# Reshaping a minibinder for a thioredoxin-like protein

The surface this binder covers is a mostly helical face of a thioredoxin-like protein, where hydrophobic side chains lie among acidic ones, beside strands that carry arginines. The binder is a helical chain of 65 residues.

Target sequence: MNAPNPAPVLDVWCELQCPDCRTALDDVRALRERYGDRIEIRLRHFPLDKHPYSFAGAQAAEEAFVQGKGWPYVEAVLGRVEEFAAKGEPFLLEVAGELGLDAEEFDTALIDGRHILIVDADQAEGKVIGVKGTPTYEIDGKMLDGSKNQAGLRAQIEAIVDGLLGA

Starting binder: MRREEEEEEILLALAPRARRYRRRRRRYDRELNELLEGFTDEEYVRFLLAERRAYRDEYRDYYRF

Backbone model:
């Protein structure tokens, strides 16, 4: 029985009303391009109290993941974060429709609470381990807080990944 | 990855919110639903967190970038 060593995991603590998380997507794309399958990149929900639609956005992202288009959904909402802030929850449904998601199921998921635990659990975990804002990168037990300044963080992530991969 | 103390701290943060999780309809069979009705809030939340972990492991590809 031979499983490969698990790829290093980069957790990206973010929420969909955060403009700085849009910038983090550039890092995510660059890291995927550089490392391919040698890195796993996960979205971790960390809704911020100051953003009124942040929790709804996290629930929406989770439903999009269940429907198999989670990252395209996250990219679409963050790419239009100003529209999200202006329109609120209706914007979440608009994006779901644009991506061909099951709109009726999507609308129901935002109401019936099916994803509340997942979002609450991520947020609680983030608070326990010291996430203070978004985006925050977590890899190999190291926290890289990008909520104030993202400069140089991708290079630090690369150094950590290279070390773990033995490069 | 998480230390046992951190896992317990997460559980303690979530247990007071158990009502909001129990309110959501779950697609469990009758025997499991009856068992879960007897769980304390902490037991119930622990069960749900274990279920969430198992789901994400089984469907990891849906969550990959």
């Amino acid at each position: 029985m031979n499983a490969p060593n698990p790829a290093p995991v980069l957790d990206v603590w973010c929420e969909l009303q955060c403009p700085d998380c849009r910038t983090a997507l550039d890092d995510v794309r660059a890291l995927r391009e550089r490392y391919g399958d040698r890195i796993e990149i996960r979205l971790r929900h960390f809704p911020l109290d100051k953003h009124p639609y942040s929790f709804a956005g996290a629930q929406a992202a989770e439903e999009a993941f269940v429907q198999g288009k989670g990252w395209p959904y996250v990219e679409a909402v963050l790419g239009r974060v100003e529209e999200f802030a202006a329109k609120g929850e209706p914007f979440l449904l608009e994006v779901a429709g644009e991506l061909g998601l099951d709109a009726e199921e999507f609308d129901t998921a935002l109401i019936d609470g099916r994803h509340i635990l997942i979002v609450d659990a991520d947020q609680a975990e983030g608070k326990v381990i010291g996430v203070k804002g978004t985006p925050t990168y977590e890899i190999d037990g190291k926290m890289l807080d990008g909520s104030k300044n993202q400069a140089g963080l991708r290079a630090q992530i690369e150094a950590i990944v290279d070390g773990l991969l033995g490069a | 990855m998480r230390r046992e103390e951190e896992e317990e701290e997460i559980l303690l943060a979530l247990a007071p919110r158990a009502r909001r999780y129990r309110r959501r309809r779950r697609r469990y069979d009758r025997e499991l639903n009856e068992l879960l009705e007897g769980f304390t809030d902490e037991e119930y939340v622990r069960f749900l967190l274990a279920e969430r972990r198992a789901y994400r492991d089984e469907y990891r590809d849906y969550y990959r970038f």

All structures and binding outcomes here are computed, and none has been tested by experiment. Each trial makes changes to the binder and is compared with the parent sequence, the best design up to that point.

## Tyr21→Phe

How does Tyr21→Phe affect binding?

Predicted binding is greatly impaired. In the binder's first helix, Tyr21 lies against target Ile116, Leu117 and Asp120, and hydrogen-bonds to that aspartate. Phenylalanine lacks the hydroxyl, and the variant has no reliable placement, suggesting that this bond helps seat the helix.

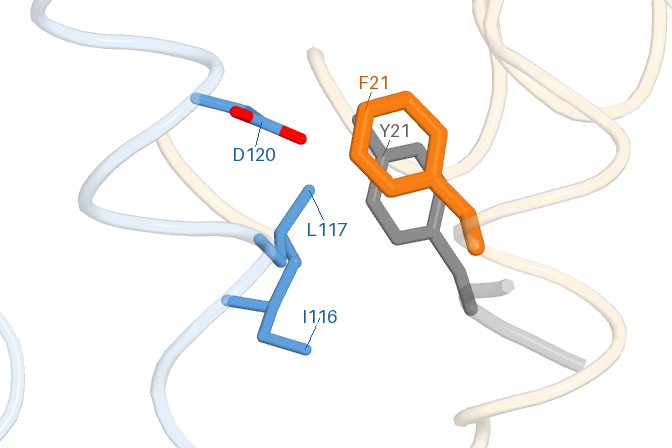
Tyr21→Phe beside target Ile116, Leu117 and Asp120, with the old side chain gray, the new one orange and target residues blue. Here and below, any dashes link polar atoms that lie close in one sampled model; the discussion ignores those that don't recur across predictions.

## Ile10→Leu + Arg27→Gly

Does Ile10→Leu + Arg27→Gly improve or worsen binding?

It worsens predicted binding. Ile10 rests on target Ala124, Glu125 and Val128, while Arg27, further along the first helix, has no lasting contact. The variant's position is uncertain. Leucine's different branching may fit poorly, or glycine may loosen the helix.

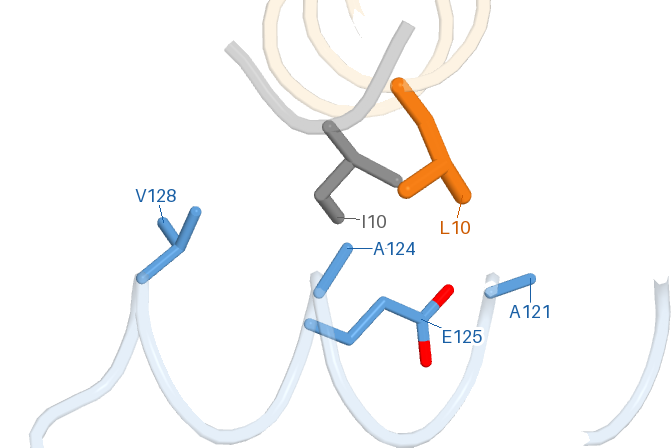
Ile10→Leu near target Ala121, Ala124, Glu125 and Val128.

## Ile10→Leu + Leu14→Lys

What does Ile10→Leu + Leu14→Lys do to the strength of the complex?

The complex is predicted to be much weaker, with no dependable arrangement. Leu14, a turn beyond Ile10, covers target Asp120, Ala121 and Ala124. A charged lysine probably suits those alanines poorly, though neither change is tested alone.

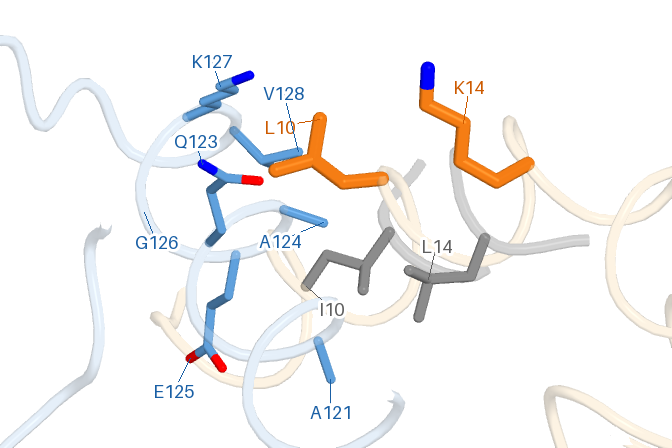
Ile10→Leu + Leu14→Lys laid onto the parent's pose, near target Ala121, Ala124, Glu125 and Val128.

## Arg24→Ile

Is the Arg24→Ile variant at least as good as the parent sequence?

Yes, and it is predicted to surpass it. Arg24, in the first helix, touches only target Gly113. Isoleucine keeps that contact and adds target Ile116, plausibly a better match for a hydrophobic side chain. Binder Ile10 loses target Ala124 and binder Tyr21 loses Ile116, yet the change is carried forward.

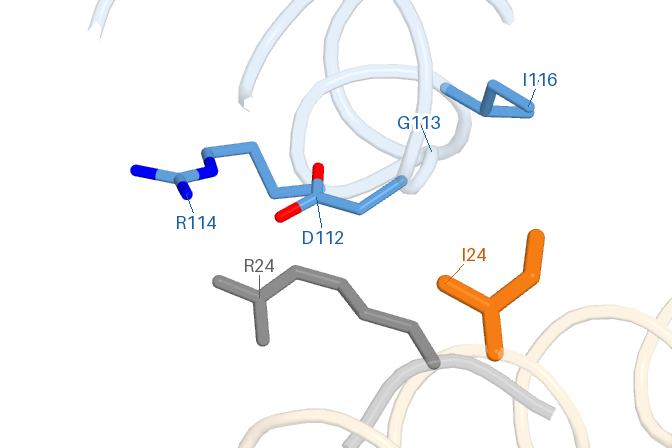
Arg24→Ile near target Asp112, Gly113, Arg114 and Ile116.

## Arg2→Tyr + Arg56→Gln

Does Arg2→Tyr + Arg56→Gln reduce binding?

Yes, predicted binding falls. Arg2, in the opening loop, forms salt bridges with target Glu125 and Glu138 and touches Ile129; tyrosine retains only a contact with Glu125. Arg56, in the third helix, pairs with target Asp122, whereas glutamine just grazes target Glu62. Losing these charge pairs probably outweighs any relief of repulsion from target Arg44.

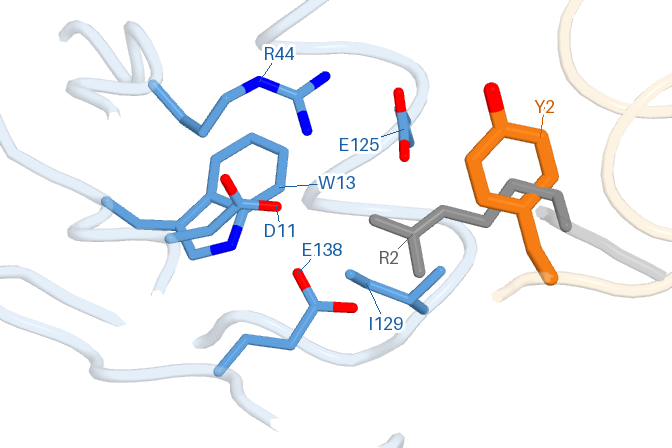
Arg2→Tyr near target Arg44, Glu125, Ile129 and Glu138.

## Leu14→Pro + Phe65→Leu

Does the Leu14→Pro + Phe65→Leu variant bind more tightly or more loosely?

Far more loosely, by prediction, and it cannot be placed reliably. Proline tends to break a helix, here where Leu14 meets the target's alanines. The binder's terminal Phe65 nestles among target Val28, Arg29, Arg32, Ile41, Trp71 and Glu75, a site leucine may underfill. Either change could be responsible.

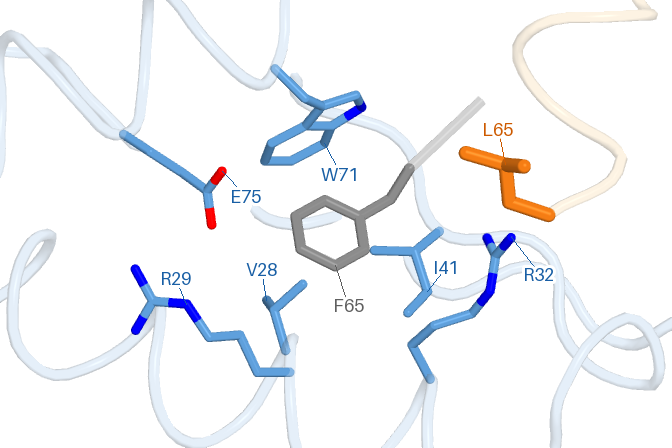
Phe65→Leu laid onto the parent's pose, among target Val28, Arg29, Arg32, Ile41, Trp71 and Glu75.

## Arg19→Glu

What is the binding outcome of Arg19→Glu?

Predicted binding is essentially unchanged. Neither side chain at this first-helix position holds a contact with the target, which probably explains why reversing the charge is tolerated. The parent sequence stays.

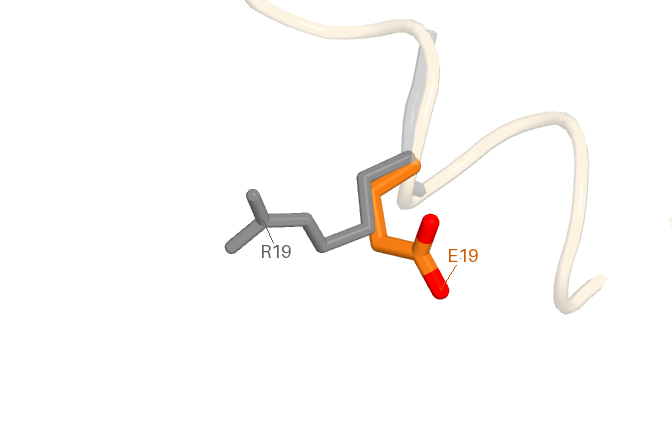
Arg19→Glu, with no target residue close enough to draw.

## Arg56→Gly

Does Arg56→Gly help or hurt binding?

It hurts predicted binding. The salt bridge to target Asp122 disappears, glycine makes no stable contact, and the binder shifts. Both the missing charge and glycine's flexibility within a helix may contribute.

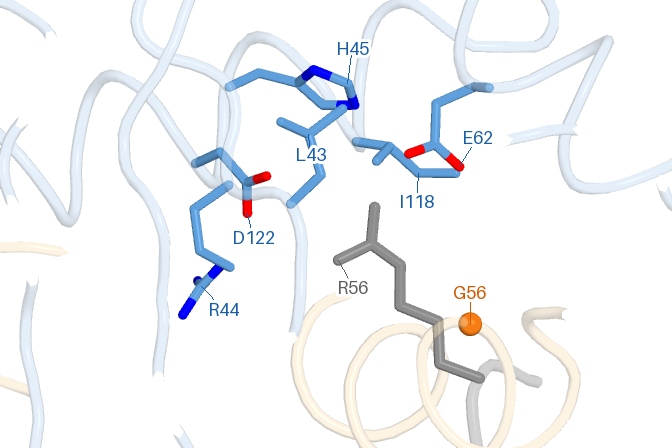
Arg56→Gly near target Arg44, Glu62, Ile118 and Asp122.

## Glu9→Asp

What does Glu9→Asp do to the complex's strength?

Nothing notable is predicted. Both acids touch target Val128 from the first helix, so a shorter side chain seems sufficient. The parent sequence keeps Glu9.

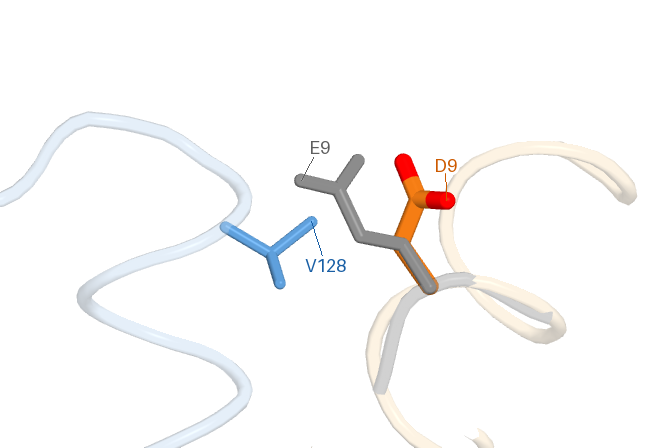
Glu9→Asp beside target Val128.

## Glu6→Asp + Ala13→Gly

Can Glu6→Asp + Ala13→Gly match the parent sequence?

No, it is predicted to fall far short. Asp6 still touches target Val128, but Gly13 gives up alanine's faint contact with target Ala124, and binder Ile24 loses target Ile116. These small losses hardly explain the drop. Both new residues favor helices less, so the first helix may be destabilized.

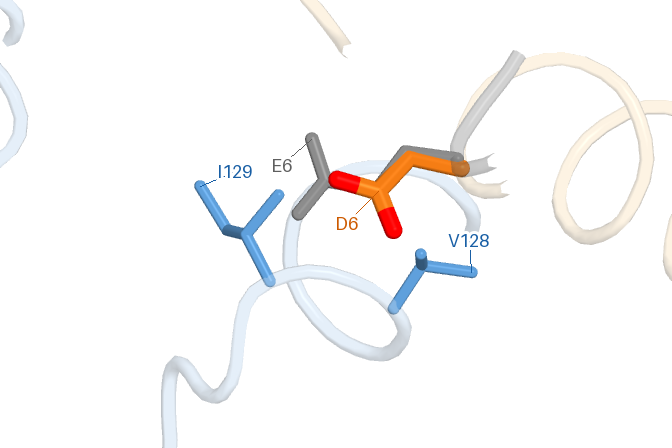
Glu6→Asp near target Val128 and Ile129.

## Glu9→Gln

Does Glu9→Gln weaken binding?

No, predicted binding holds. Glutamine also touches target Val128, so the charge appears dispensable. Binder Ile10 regains target Ala124 and binder Arg64 reaches target Glu40 and Trp71, but without net benefit, and the change is not kept.

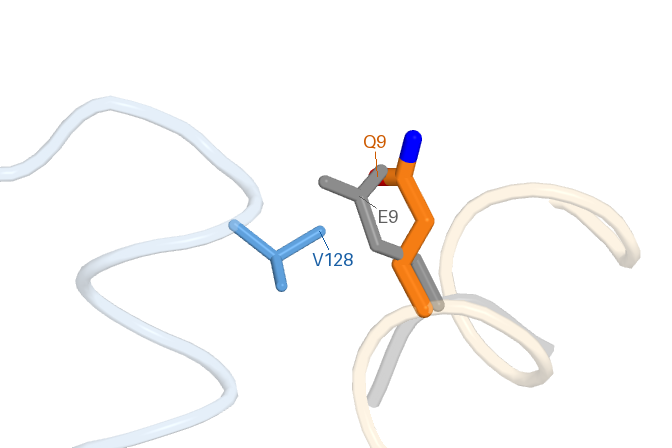
Glu9→Gln beside target Val128.

## Arg2→Trp

Is binding tighter or looser with Arg2→Trp?

It is predicted to be looser. Tryptophan touches and hydrogen-bonds to target Glu125, but forfeits both salt bridges and the contact with target Ile129. Together with the tyrosine variant, this suggests that the acidic pair prefers a positive charge to a ring.

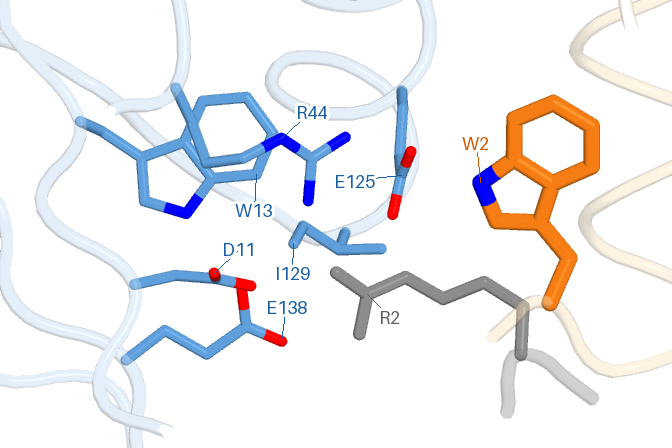
Arg2→Trp near target Arg44, Glu125, Ile129 and Glu138.

## Tyr21→Trp

How does binding fare with Tyr21→Trp?

Predicted binding is impaired. Tryptophan still hydrogen-bonds to target Asp120, but leaves Leu117 for Ala121 and Ala124. The binder shifts, pulling its Glu6 and Glu9 off target Val128. A hydrogen bond alone seems insufficient, and ring shape probably matters too.

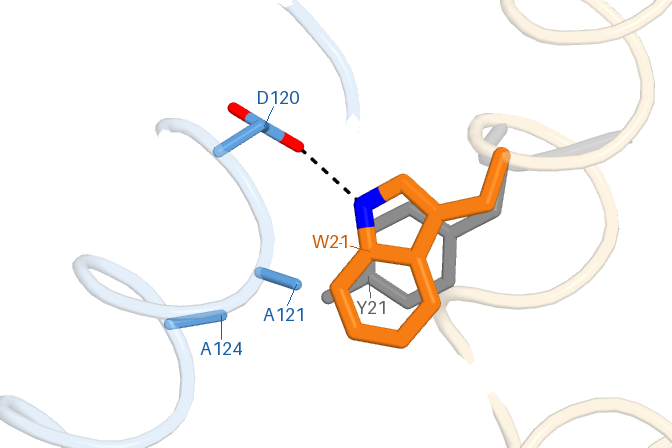
Tyr21→Trp near target Asp120, Ala121 and Ala124, with the old binder laid onto the new pose.

## Leu48→Tyr

Does Leu48→Tyr improve or worsen binding to the target?

Neither; the prediction looks neutral. Leu48, in the third helix, touches target Leu117. Tyrosine adds target Ile118 and hydrogen bonds to the backbone of Arg114 and Ile118. However, binder Tyr21 lets go of target Asp120, so gains and losses may cancel. The parent sequence keeps Leu48.

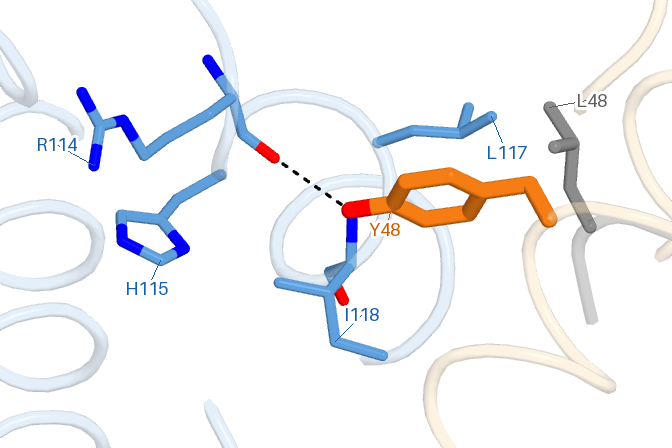
Leu48→Tyr near target Arg114, His115, Leu117 and Ile118.

## Glu6→Tyr + Leu14→Trp

What happens to the complex with Glu6→Tyr + Leu14→Trp?

It is predicted to weaken greatly, with no trustworthy placement. Glu6 borders target Val128, and Leu14 lies close against the target's alanines, where tryptophan may be too bulky. The individual effects cannot be separated.

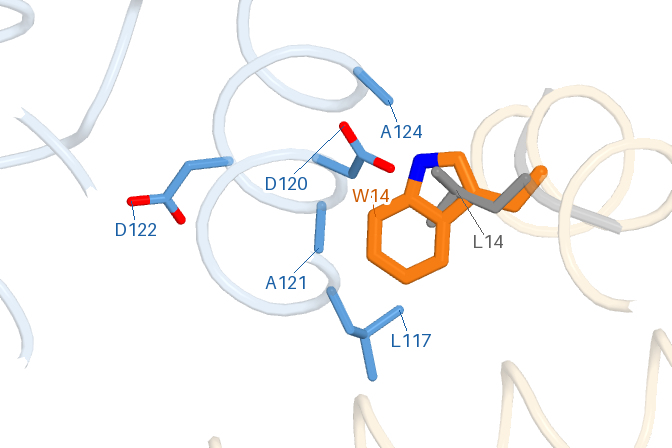
Leu14→Trp laid onto the parent's pose, near target Leu117, Asp120, Ala121 and Ala124.

## Arg52→Tyr

Does Arg52→Tyr measure up to the parent sequence?

Yes, and it is predicted to do better. Arg52, in the third helix, touches target Ile118 and forms salt bridges with Asp122 and Glu125, but sits near the target's positive Arg44. Tyrosine lies across target Ile118, Ala121 and Asp122 and hydrogen-bonds to Asp122. Broader packing and less repulsion probably repay the lost salt bridges, and the change joins the parent sequence.

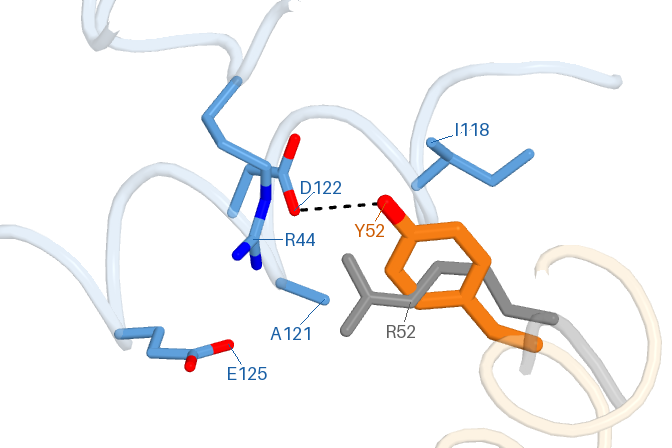
Arg52→Tyr near target Arg44, Ile118, Ala121, Asp122 and Glu125.

## Ala13→Ile + Tyr28→Leu

Does Ala13→Ile + Tyr28→Leu lower binding?

No, it raises predicted binding. Ile13 settles against target Ala124, which alanine only brushes. Leu28 reaches target Asp112 and Arg114, whereas tyrosine has no lasting contact. Either or both may help by extending the first helix's packing, and both are kept.

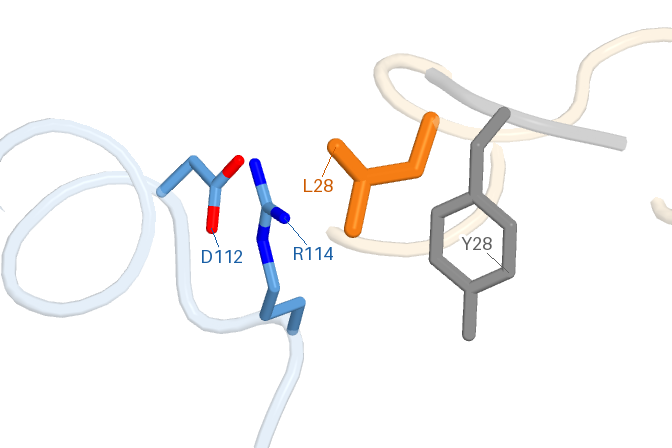
Tyr28→Leu beside target Asp112 and Arg114.

## Ala15→Val + Ala54→Val

Does the Ala15→Val + Ala54→Val variant hold the target more tightly or more loosely?

More tightly, according to the prediction. These positions, in the first and third helices, make no steady target contact before or after, so any effect is presumably indirect. Binder Tyr55 gains a hydrogen bond to target Glu62 and a contact with Ile118, while binder Tyr63 loses its hydrogen bonds to target Glu62 and Trp71. Both changes are carried forward.

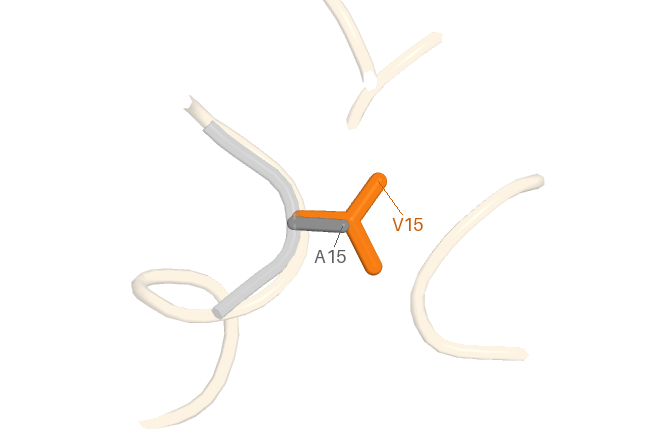
Ala15→Val, with no target residue close enough to draw.

## What this target wants

The best design combines Ala13→Ile + Ala15→Val + Arg24→Ile + Tyr28→Leu + Arg52→Tyr + Ala54→Val. Its interface is confidently modelled, and it is predicted to bind far better than the starting binder.

Final binder: MRREEEEEEILLILVPRARRYRRIRRRLDRELNELLEGFTDEEYVRFLLAEYRVYRDEYRDYYRF

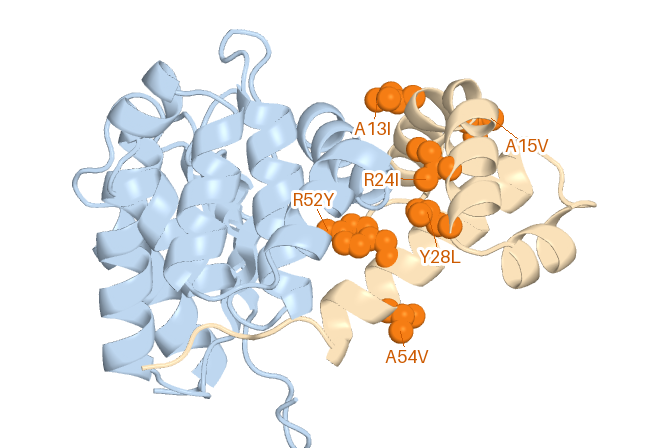
The final complex, with the target pale blue, the binder pale orange and side chains that differ from the start as orange spheres.

The predictions favor a row of aliphatic side chains along the binder's first helix. Ile10, Ile13 and Leu14 cover the patch around target Ala124, while Ile24 and Leu28 extend the row to target Ile116 and Arg114. Only Ile24 is tested alone.

They also favor tyrosine where a ring can both pack and hydrogen-bond: binder position 21 at target Asp120, and position 52 at target Asp122. Arginine is preferred at position 2, facing target Glu125 and Glu138. It also beats glycine at position 56, although its salt bridge is absent from the final model. Positions 9, 19 and 48 tolerate the changes tried.

The predictions argue against other aromatic rings at position 21 and against trading Arg2 for a ring. Every variant that replaces Leu14 or puts glycine or proline into a helix also fares worse, though most of these carry a second change.